Editing an antibody Fv against a DUF7674 domain-containing protein

The target, a DUF7674 domain-containing protein from Rhodobacterales: MLTQFTLLDDLRATCPDFAPQIDAFVALYGPRPDLPLYLLMGDLVVTCSQRLAAGHEDGVQRLFDQIERWIATGDRYVHDLAIAGFLEDAQNANLHRGTAPADFLRFLGPRSARSWQHVQAFWTRGMPIPRE

The starting Fv: VH: EVQLQESGPSLVKPSQTLSLTCSVTGDSITSDDWSWIRKFPGNKLEYMGYISFTGSTNYHPSLKSRISITRDTSKNQHYLQLSSVTTEDTATYYCANGDLDYWGEGTLVTVSA VL: DIVLTQSPATLSVTPGDSVSLSCRASQSISTLLHWYQQKSHESPRLLIKYVDVRESGIPSRFSGSGSGTDFTLSINSVETEDFGMYFCQQDRYTPTTFGGGTKLEIK

Co-folded model of the target and the binder:
Amino acid sequence: MLTQFTLLDDLRATCPDFAPQIDAFVALYGPRPDLPLYLLMGDLVVTCSQRLAAGHEDGVQRLFDQIERWIATGDRYVHDLAIAGFLEDAQNANLHRGTAPADFLRFLGPRSARSWQHVQAFWTRGMPIPRE
Amino acid sequence: EVQLQESGPSLVKPSQTLSLTCSVTGDSITSDDWSWIRKFPGNKLEYMGYISFTGSTNYHPSLKSRISITRDTSKNQHYLQLSSVTTEDTATYYCANGDLDYWGEGTLVTVSA
Amino acid sequence: DIVLTQSPATLSVTPGDSVSLSCRASQSISTLLHWYQQKSHESPRLLIKYVDVRESGIPSRFSGSGSGTDFTLSINSVETEDFGMYFCQQDRYTPTTFGGGTKLEIK
């Protein structure tokens, strides 16, 4: 089961394009058990936007596939991090570099797509984001 | 625990509209997506489509001209309508949630003259 | 549409045998591949999600492996309650599709 203590190693293994960025993050903030992973989610969103704008889709797809697995199979912390951290930041136009939030839609798996809609409804209509 | 139950007629004549109801208990239908799946004789499963928590729909392309999935949030029910049926629409019809981890019991619908 | 080809169509075994069921996708679906069991007169039951994550309450004799286009469901030491139909399902690409199924039956 993915936990906040195992997800970075999992991400390095499954998304090697992002491993240097993760290593730099760990070098800056730790090592420690309470790494500010929500900050990393924003950094990953910026990198996904930059890669997509440059036409490099394979690494972006791999990261979104891991976000899908985090939502579906992670513990409560990892689940919430994927949604309230990564997907929420992915909807923030200020983190995009030559893309828009809608450009990420085609990379979403089914649970990610549902969660994306809940996050979007929260910001536009004041609807609560459902919790499990 | 979420529970789903299909209901509707078990026999429909060709060219008519098949109409089924899925009743959901244990959760609000506004908190998930809701799917219809059918199983043909010979054990072939076909995903028919879903209605999202916002009320928007997505349908299998082969059914798009004949299918309608709707809901009534006050009754906590969602519905399947399939128009212009033929004997090839004979199947067991299931409702399920969006992730397909909660399924109803299924209801056999026979299309016969 | 993504075609999922399951093989064999039928496996005839005795209780205690170990078996592997194959599912092949017509193009890469990454790890968005799920396995269902359907016993006679029952609804489909989710066994394994995302290739290798057992659903709650599923016995450890069920396991999955694979990625991309080739996937396997393994049942170690088949029990009498395991006989029935097994389906793979993908939801990486719309529309969601199912494989044609493998029937596990008593020899």
């Amino acid at each position: 089961m993915l936990t906040q203590f195992t997800l970075l190693d999992d991400l390095r293994a499954t998304c090697p394009d992002f491993a240097p960025q993760i290593d730099a993050f760990v070098a800056l903030y730790g090592p420690r058990p309470d790494l500010p992973l929500y900050l990393l989610m924003g950094d990953l969103v910026v990198t996904c936007s930059q890669r997509l704008a440059a036409g490099h889709e394979d690494g972006v797809q791999r990261l979104f596939d891991q976000i899908e697995r985090w939502i579906a199979t992670g513990d409560r912390y990892v689940h919430d991090l994927a949604i309230a951290g990564f997907l929420e930041d992915a909807q923030n136009a200020n983190l995009h570099r030559g893309t828009a939030p809608a450009d990420f839609l085609r990379f979403l798996g089914p649970r990610s797509a549902r969660s994306w809609q809940h996050v979007q409804a929260f910001w536009t209509r004041g609807m609560p984001i459902p919790r499990e | 625990e979420v529970q789903l139950q299909e209901s509707g007629p078990s026999l429909v004549k060709p060219s008519q509209t098949l109409s089924l109801t899925c009743s959901v208990t244990g959760d609000s239908i506004t908190s998930d997506d809701w799917s219809w799946i059918r199983k043909f004789p010979g054990n072939k499963l076909e995903y028919m489509g879903y209605i999202s928590f916002t009320g928007s729909t997505n349908y299998h392309p082969s059914l798009k001209s004949r299918i309608s999935i709707t809901r009534d949030t006050s009754k906590n029910q969602h519905y399947l309508q399939l128009s212009s049926v033929t004997t090839e629409d004979t199947a067991t019809y299931y409702c399920a949630n969006g992730d397909l981890d909660y399924w109803g019991e299924g209801t056999l619908v026979t299309v016969s003259a | 549409d993504i075609v999922l080809t399951q093989s064999p169509a039928t496996l005839s075994v005795t209780p205690g045998d170990s078996v592997s069921l194959s599912c092949r996708a017509s193009q890469s679906i990454s790890t968005l591949l799920h396995w269902y069991q359907q016993k006679s007169h029952e609804s489909p039951r989710l066994l394994i999600k995302y290739v290798d994550v057992r659903e709650s309450g599923i016995p450890s004799r069920f396991s999955g492996s694979g990625s991309g286009t080739d996937f396997t469901l393994s049942i170690n030491s088949v029990e009498t309650e395991d006989f029935g139909m097994y389906f793979c399902q993908q939801d990486r690409y719309t529309p969601t599709t199912f494989g044609g199924g493998t029937k596990l039956e008593i020899k």

HC and LC mark the binder's heavy and light chains, each numbered sequentially rather than by an antibody scheme. All structures and effects on binding here are computational predictions, and none is measured.

The site is largely helical and spans two stretches of the target. In the first, Gln61 to Thr73, LC Arg92 hydrogen-bonds to Gln61 and forms a salt bridge with Asp65. LC Tyr50 lies against Glu68 and Ala72, with hydrogen bonds to Glu68 and Arg69. In the second, Leu108 to His118, LC Leu32 and LC Asp91 rest on Pro110, HC Asp33, Asp99 and Asp101 pair with the target's Arg111 and Arg114, and HC Phe53 covers Arg114, Gln117 and His118.

Each design is made from, and compared with, the best one so far, called the reference.

1. HC Ser31Pro/LC Tyr50Trp ranks far worse. The model cannot place the variant with confidence, so there are no new contacts to read. HC Ser31 has no steady contact with the target, but proline could distort the CDR-H1 backbone. Tryptophan may be too bulky for the spot that LC Tyr50 fills beside target Glu68 and Ala72. Either edit could be responsible.

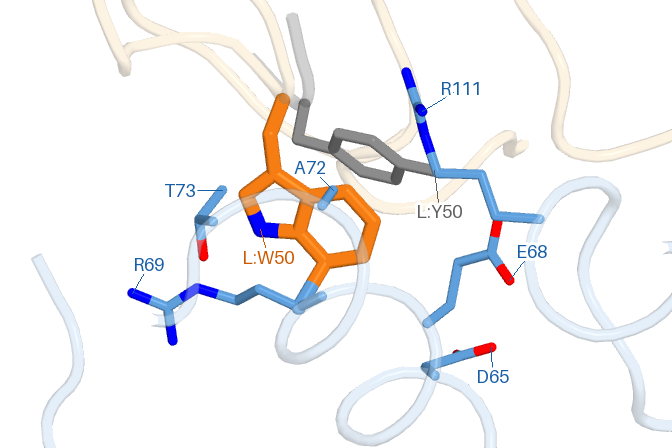
LC Tyr50Trp near Glu68, Arg69 and Ala72, with the old side chain gray, the new one orange and target residues blue. These views use one predicted model apiece and draw its polar contacts as dashes; the discussion ignores those that don't recur across predictions.

2. With HC Asp33Tyr/LC Ser30Arg, predicted affinity falls sharply. In the reference, HC Asp33 forms a salt bridge with target Arg114, and LC Ser30 hydrogen-bonds to target Asp65. Tyrosine removes the charge from the first pair, and arginine may crowd the second despite its complementary charge. No reliable pose emerges to distinguish these possibilities.

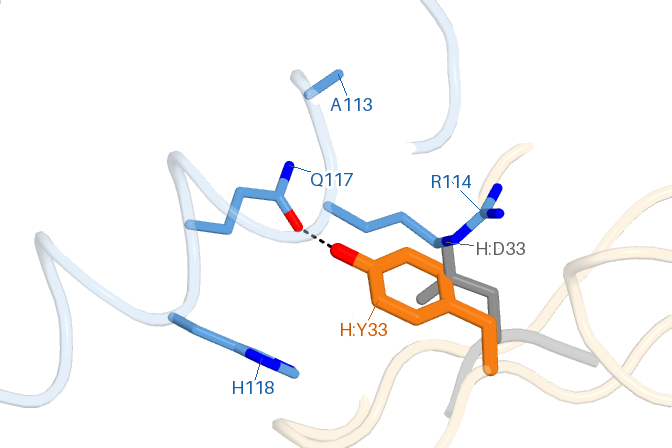
HC Asp33Tyr beside target Arg114, Gln117 and His118.

3. LC Thr31His/LC Arg92Ser is computed to be strongly unfavorable, and its placement on the target is uncertain. LC Thr31 has no consistent contact to lose, whereas LC Arg92 reaches both Gln61 and Asp65 on the target. A short, neutral serine is unlikely to do that job, although the histidine may also contribute to the decline.

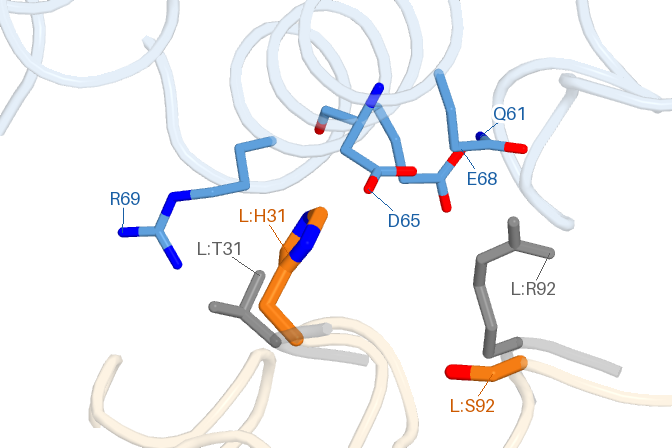
LC Thr31His and LC Arg92Ser, overlaid on the reference pose, with target Gln61, Asp65, Glu68 and Arg69.

4. LC Tyr50Asp alone is expected to hurt binding badly. The modelled complex is too uncertain to interpret, but the chemistry suggests a reason. Aspartate offers little nonpolar surface to target Ala72, and it puts a negative charge close to target Glu68, the former hydrogen-bond partner of the tyrosine.

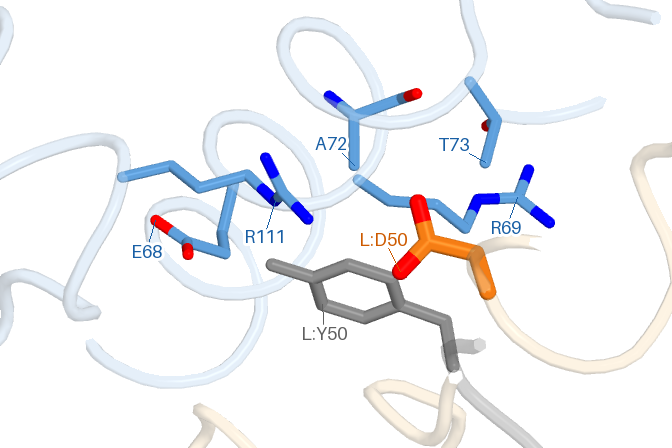
LC Tyr50Asp among target Glu68, Arg69, Ala72 and Thr73.

5. Computed binding goes far down with LC Asp91Thr/LC Arg92Asn. These CDR-L3 neighbors serve different parts of the target: LC Asp91 touches Pro110, and LC Arg92 engages Gln61 and Asp65. Asparagine can form hydrogen bonds but lacks arginine's reach and charge. That echoes design 3, though the paired edits and the lack of a dependable pose leave the cause open.

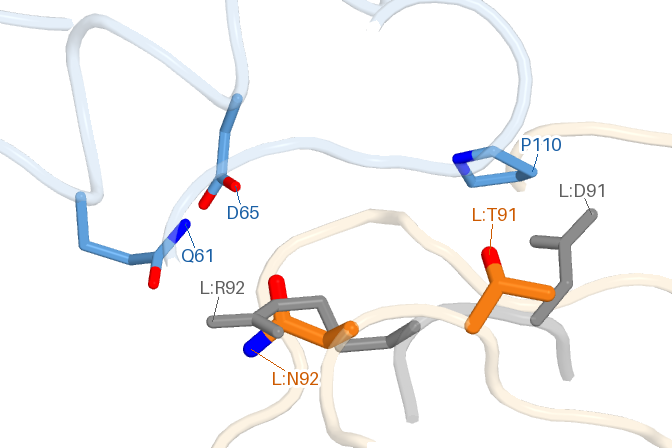
LC Asp91Thr and LC Arg92Asn with target Gln61, Asp65 and Pro110.

6. HC Phe53Leu/LC Tyr50Ile ranks worse. Both edits replace an aromatic ring with a smaller, branched side chain, and the model settles on no clear binding arrangement. Leucine may cover target Arg114, Gln117 and His118 less fully, while isoleucine, which branches next to the backbone, may fit awkwardly by target Glu68 and Ala72.

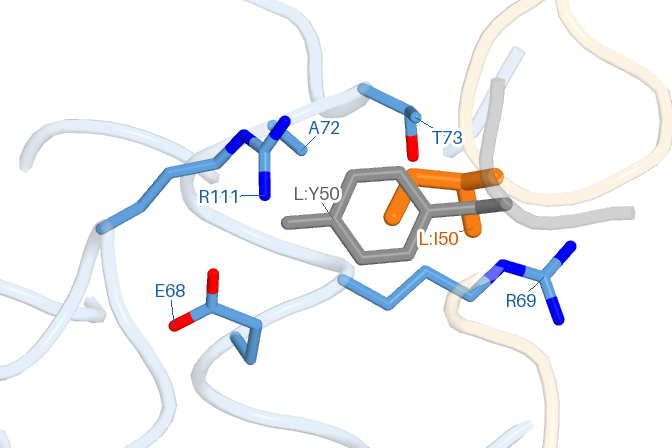
LC Tyr50Ile facing target Glu68, Arg69 and Ala72.

7. HC Asp99Asn/LC Thr31Pro leaves predicted affinity about the same. HC Asn99 gives up the salt bridges to target Arg111 and Arg114, but still lies against the former and hydrogen-bonds to the latter. LC Pro31 gains contact with target Asp65, while the hydrogen bonds from LC Ser30 to Asp65 and LC Arg92 to Gln61 disappear. The gains and losses may offset each other. The starting Fv remains the reference.

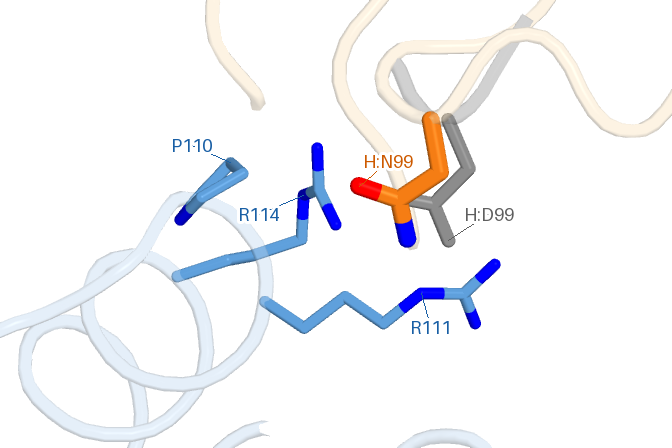
HC Asp99Asn next to target Pro110, Arg111 and Arg114.

8. For HC Asp99Val/LC Asp91Ile, predicted affinity falls steeply, and the position of the Fv is unresolved. Unlike asparagine, valine at HC 99 offers no polar side chain to target Arg111 and Arg114. Isoleucine at LC 91 removes another acid near this basic patch, beside target Pro110. Leaving the arginines short of partners is a plausible cost, but the two edits cannot be separated.

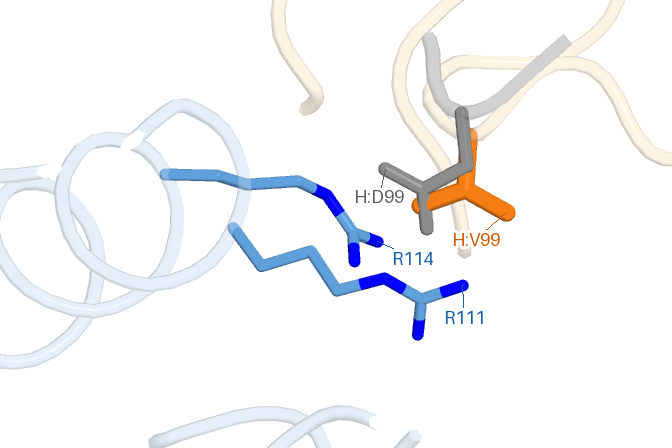
HC Asp99Val with target Arg111 and Arg114.

9. LC Thr31Ile/LC Val53Thr is computed to be favorable. Where LC Thr31 had no lasting contact, isoleucine nestles against target Asp65 and Arg69, a reminder that charged residues also have carbon atoms to pack against. LC Thr53 touches target Thr73 as valine did, and the salt bridge from LC Asp52 to Arg69 is lost. The added packing is the likelier source of the gain, though neither edit is tested alone. Both carry forward into the new reference.

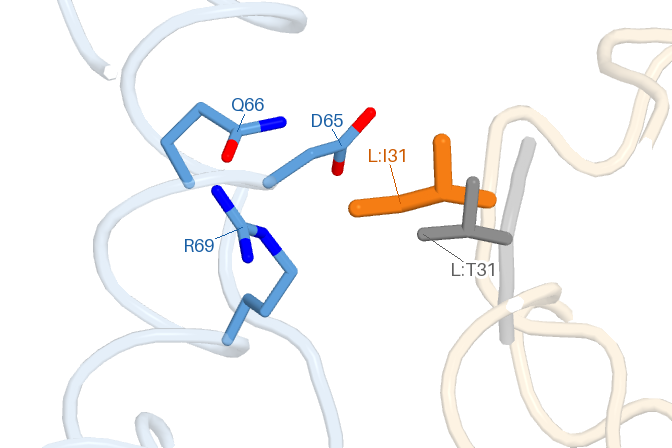
LC Thr31Ile alongside target Asp65, Gln66 and Arg69.

10. LC Leu32Phe ranks better. In the current reference, the leucine contacts only target Asp65. Phenylalanine keeps that contact and extends to Glu68, Gly109 and Pro110, bridging the two stretches of the site. A flat ring probably suits the exposed glycine backbone and the proline ring. This single edit earns the credit and joins the reference.

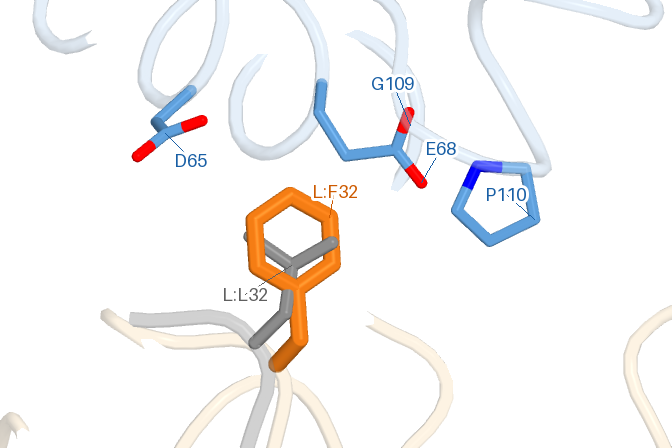
LC Leu32Phe with target Asp65, Glu68, Gly109 and Pro110.

11. Computed binding goes down with HC Asp32Asn/LC Phe32Ile. HC Asp32 forms a salt bridge with target Arg114 in this reference, whereas asparagine makes no persistent contact. LC Ile32 touches only target Pro110, giving up the ring's wider coverage. LC Arg92 gains hydrogen bonds to the backbone of target Arg106 and Leu108, but these apparently do not make up for the losses. The reference is unchanged.

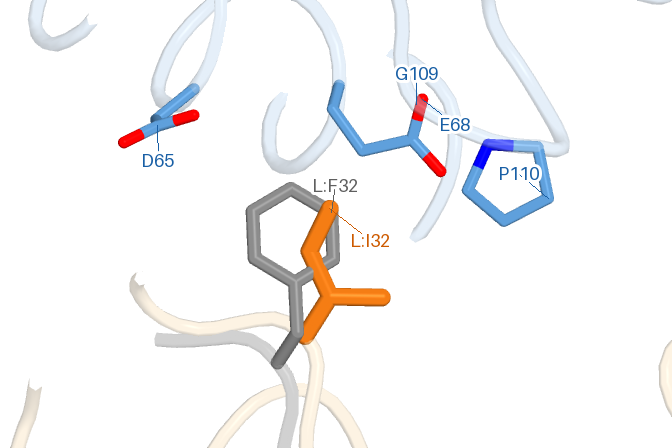
LC Phe32Ile amid target Asp65, Glu68, Gly109 and Pro110.

12. Predicted affinity rises with HC Ser31Thr/LC Tyr50Met. HC 31 only grazes target His118, before and after. LC Met50 loses the tyrosine's hydrogen bond to target Glu68 and its contact with Arg111, but lies along Glu68, Arg69, Ala72 and Thr73. Target Arg111 trades its salt bridge with HC Asp101 for one with LC Asp91. LC Lys49 shifts its packing from Thr73 to Ala72 and no longer sits near the like charge of Arg111.

A flexible, unbranched side chain may follow this helix better than tryptophan, aspartate or isoleucine, although those were tried in an earlier background and methionine is not tested alone. Both edits enter the reference.

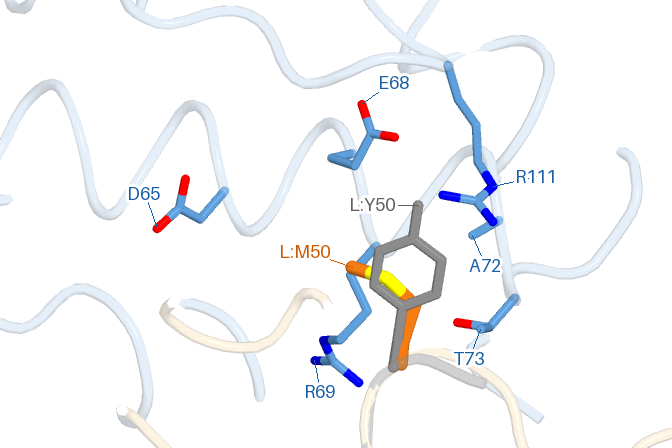
LC Tyr50Met with target Glu68, Arg69, Ala72, Thr73 and Arg111.

13. LC Arg92Phe is computed to be highly unfavorable. The arginine's contact in this reference is a hydrogen bond to target Gln61, which phenylalanine cannot make, and the variant yields no trustworthy pose. That bond alone may not explain the drop, since design 7 loses it with little net effect. Together with designs 3 and 5, this isolated edit suggests that arginine's length and charge matter.

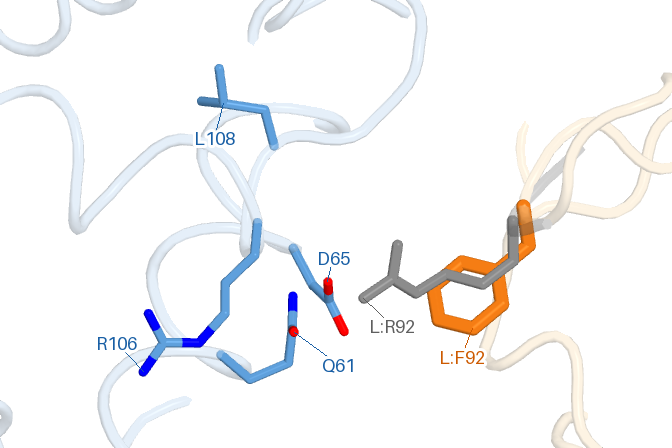
LC Arg92Phe near target Gln61, Asp65, Arg106 and Leu108.

14. LC Ile31Met/LC Phe32Leu is expected to hurt binding. LC Met31 keeps target Arg69, and LC Leu32 keeps Glu68 and Pro110, but both let go of Asp65, and the contact with Gly109 also goes. LC His34 gains a hydrogen bond to target Arg111, and LC Lys49 regains Thr73. The thinner packing from CDR-L1 seems to outweigh these additions, so neither edit is kept.

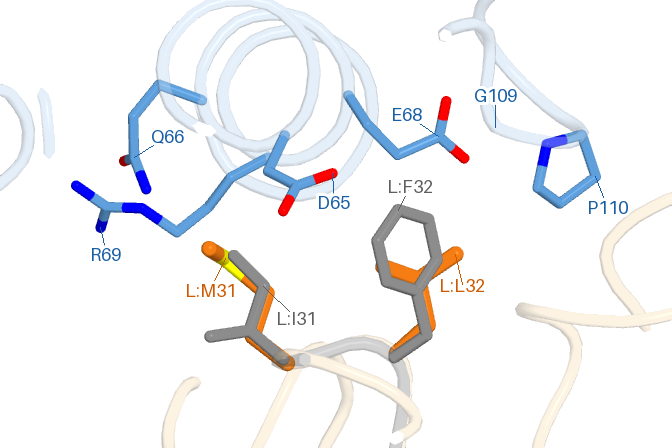
LC Ile31Met and LC Phe32Leu with target Asp65, Glu68, Arg69, Gly109 and Pro110.

Design 12 is the best overall, ranking far better than the start with a confidently modelled interface. It carries HC Ser31Thr/LC Thr31Ile/LC Leu32Phe/LC Tyr50Met/LC Val53Thr.

Its sequence: VH: EVQLQESGPSLVKPSQTLSLTCSVTGDSITTDDWSWIRKFPGNKLEYMGYISFTGSTNYHPSLKSRISITRDTSKNQHYLQLSSVTTEDTATYYCANGDLDYWGEGTLVTVSA VL: DIVLTQSPATLSVTPGDSVSLSCRASQSISIFLHWYQQKSHESPRLLIKMVDTRESGIPSRFSGSGSGTDFTLSINSVETEDFGMYFCQQDRYTPTTFGGGTKLEIK

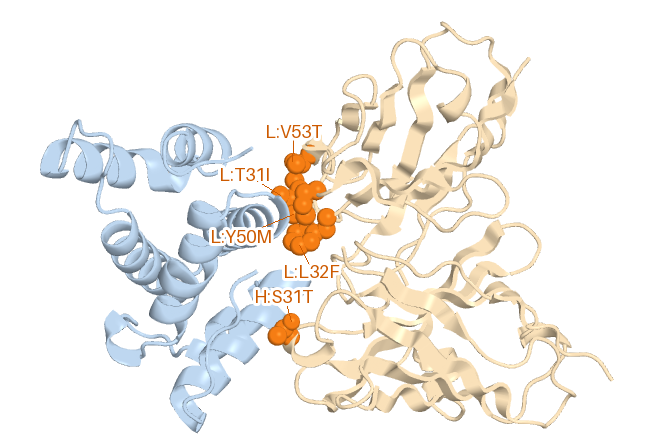
The whole final complex, with the target pale blue, the binder pale orange and side chains that differ from the start as orange spheres.

Against this target, the predictions favor close nonpolar packing along the helix from Asp65 to Thr73, with charged partners on either side. The best-supported choice is phenylalanine at LC 32, reaching across to target Gly109 and Pro110. Isoleucine at LC 31 and methionine at LC 50 extend the packing, though each arrives with a companion edit. The predictions also favor keeping arginine at LC 92 near target Gln61, acids at HC 33, HC 99 and LC 91 facing target Arg111 and Arg114, and an aromatic ring at HC 53 over target Gln117 and His118. Asparagine at HC 99 appears tolerable in the one pairing tried.

The clearest things to avoid are an acid at LC 50 and the loss of arginine at LC 92. Paired edits also argue against smaller side chains at LC 32, tryptophan or isoleucine at LC 50, and hydrophobic replacements for the acids that face the target's arginines.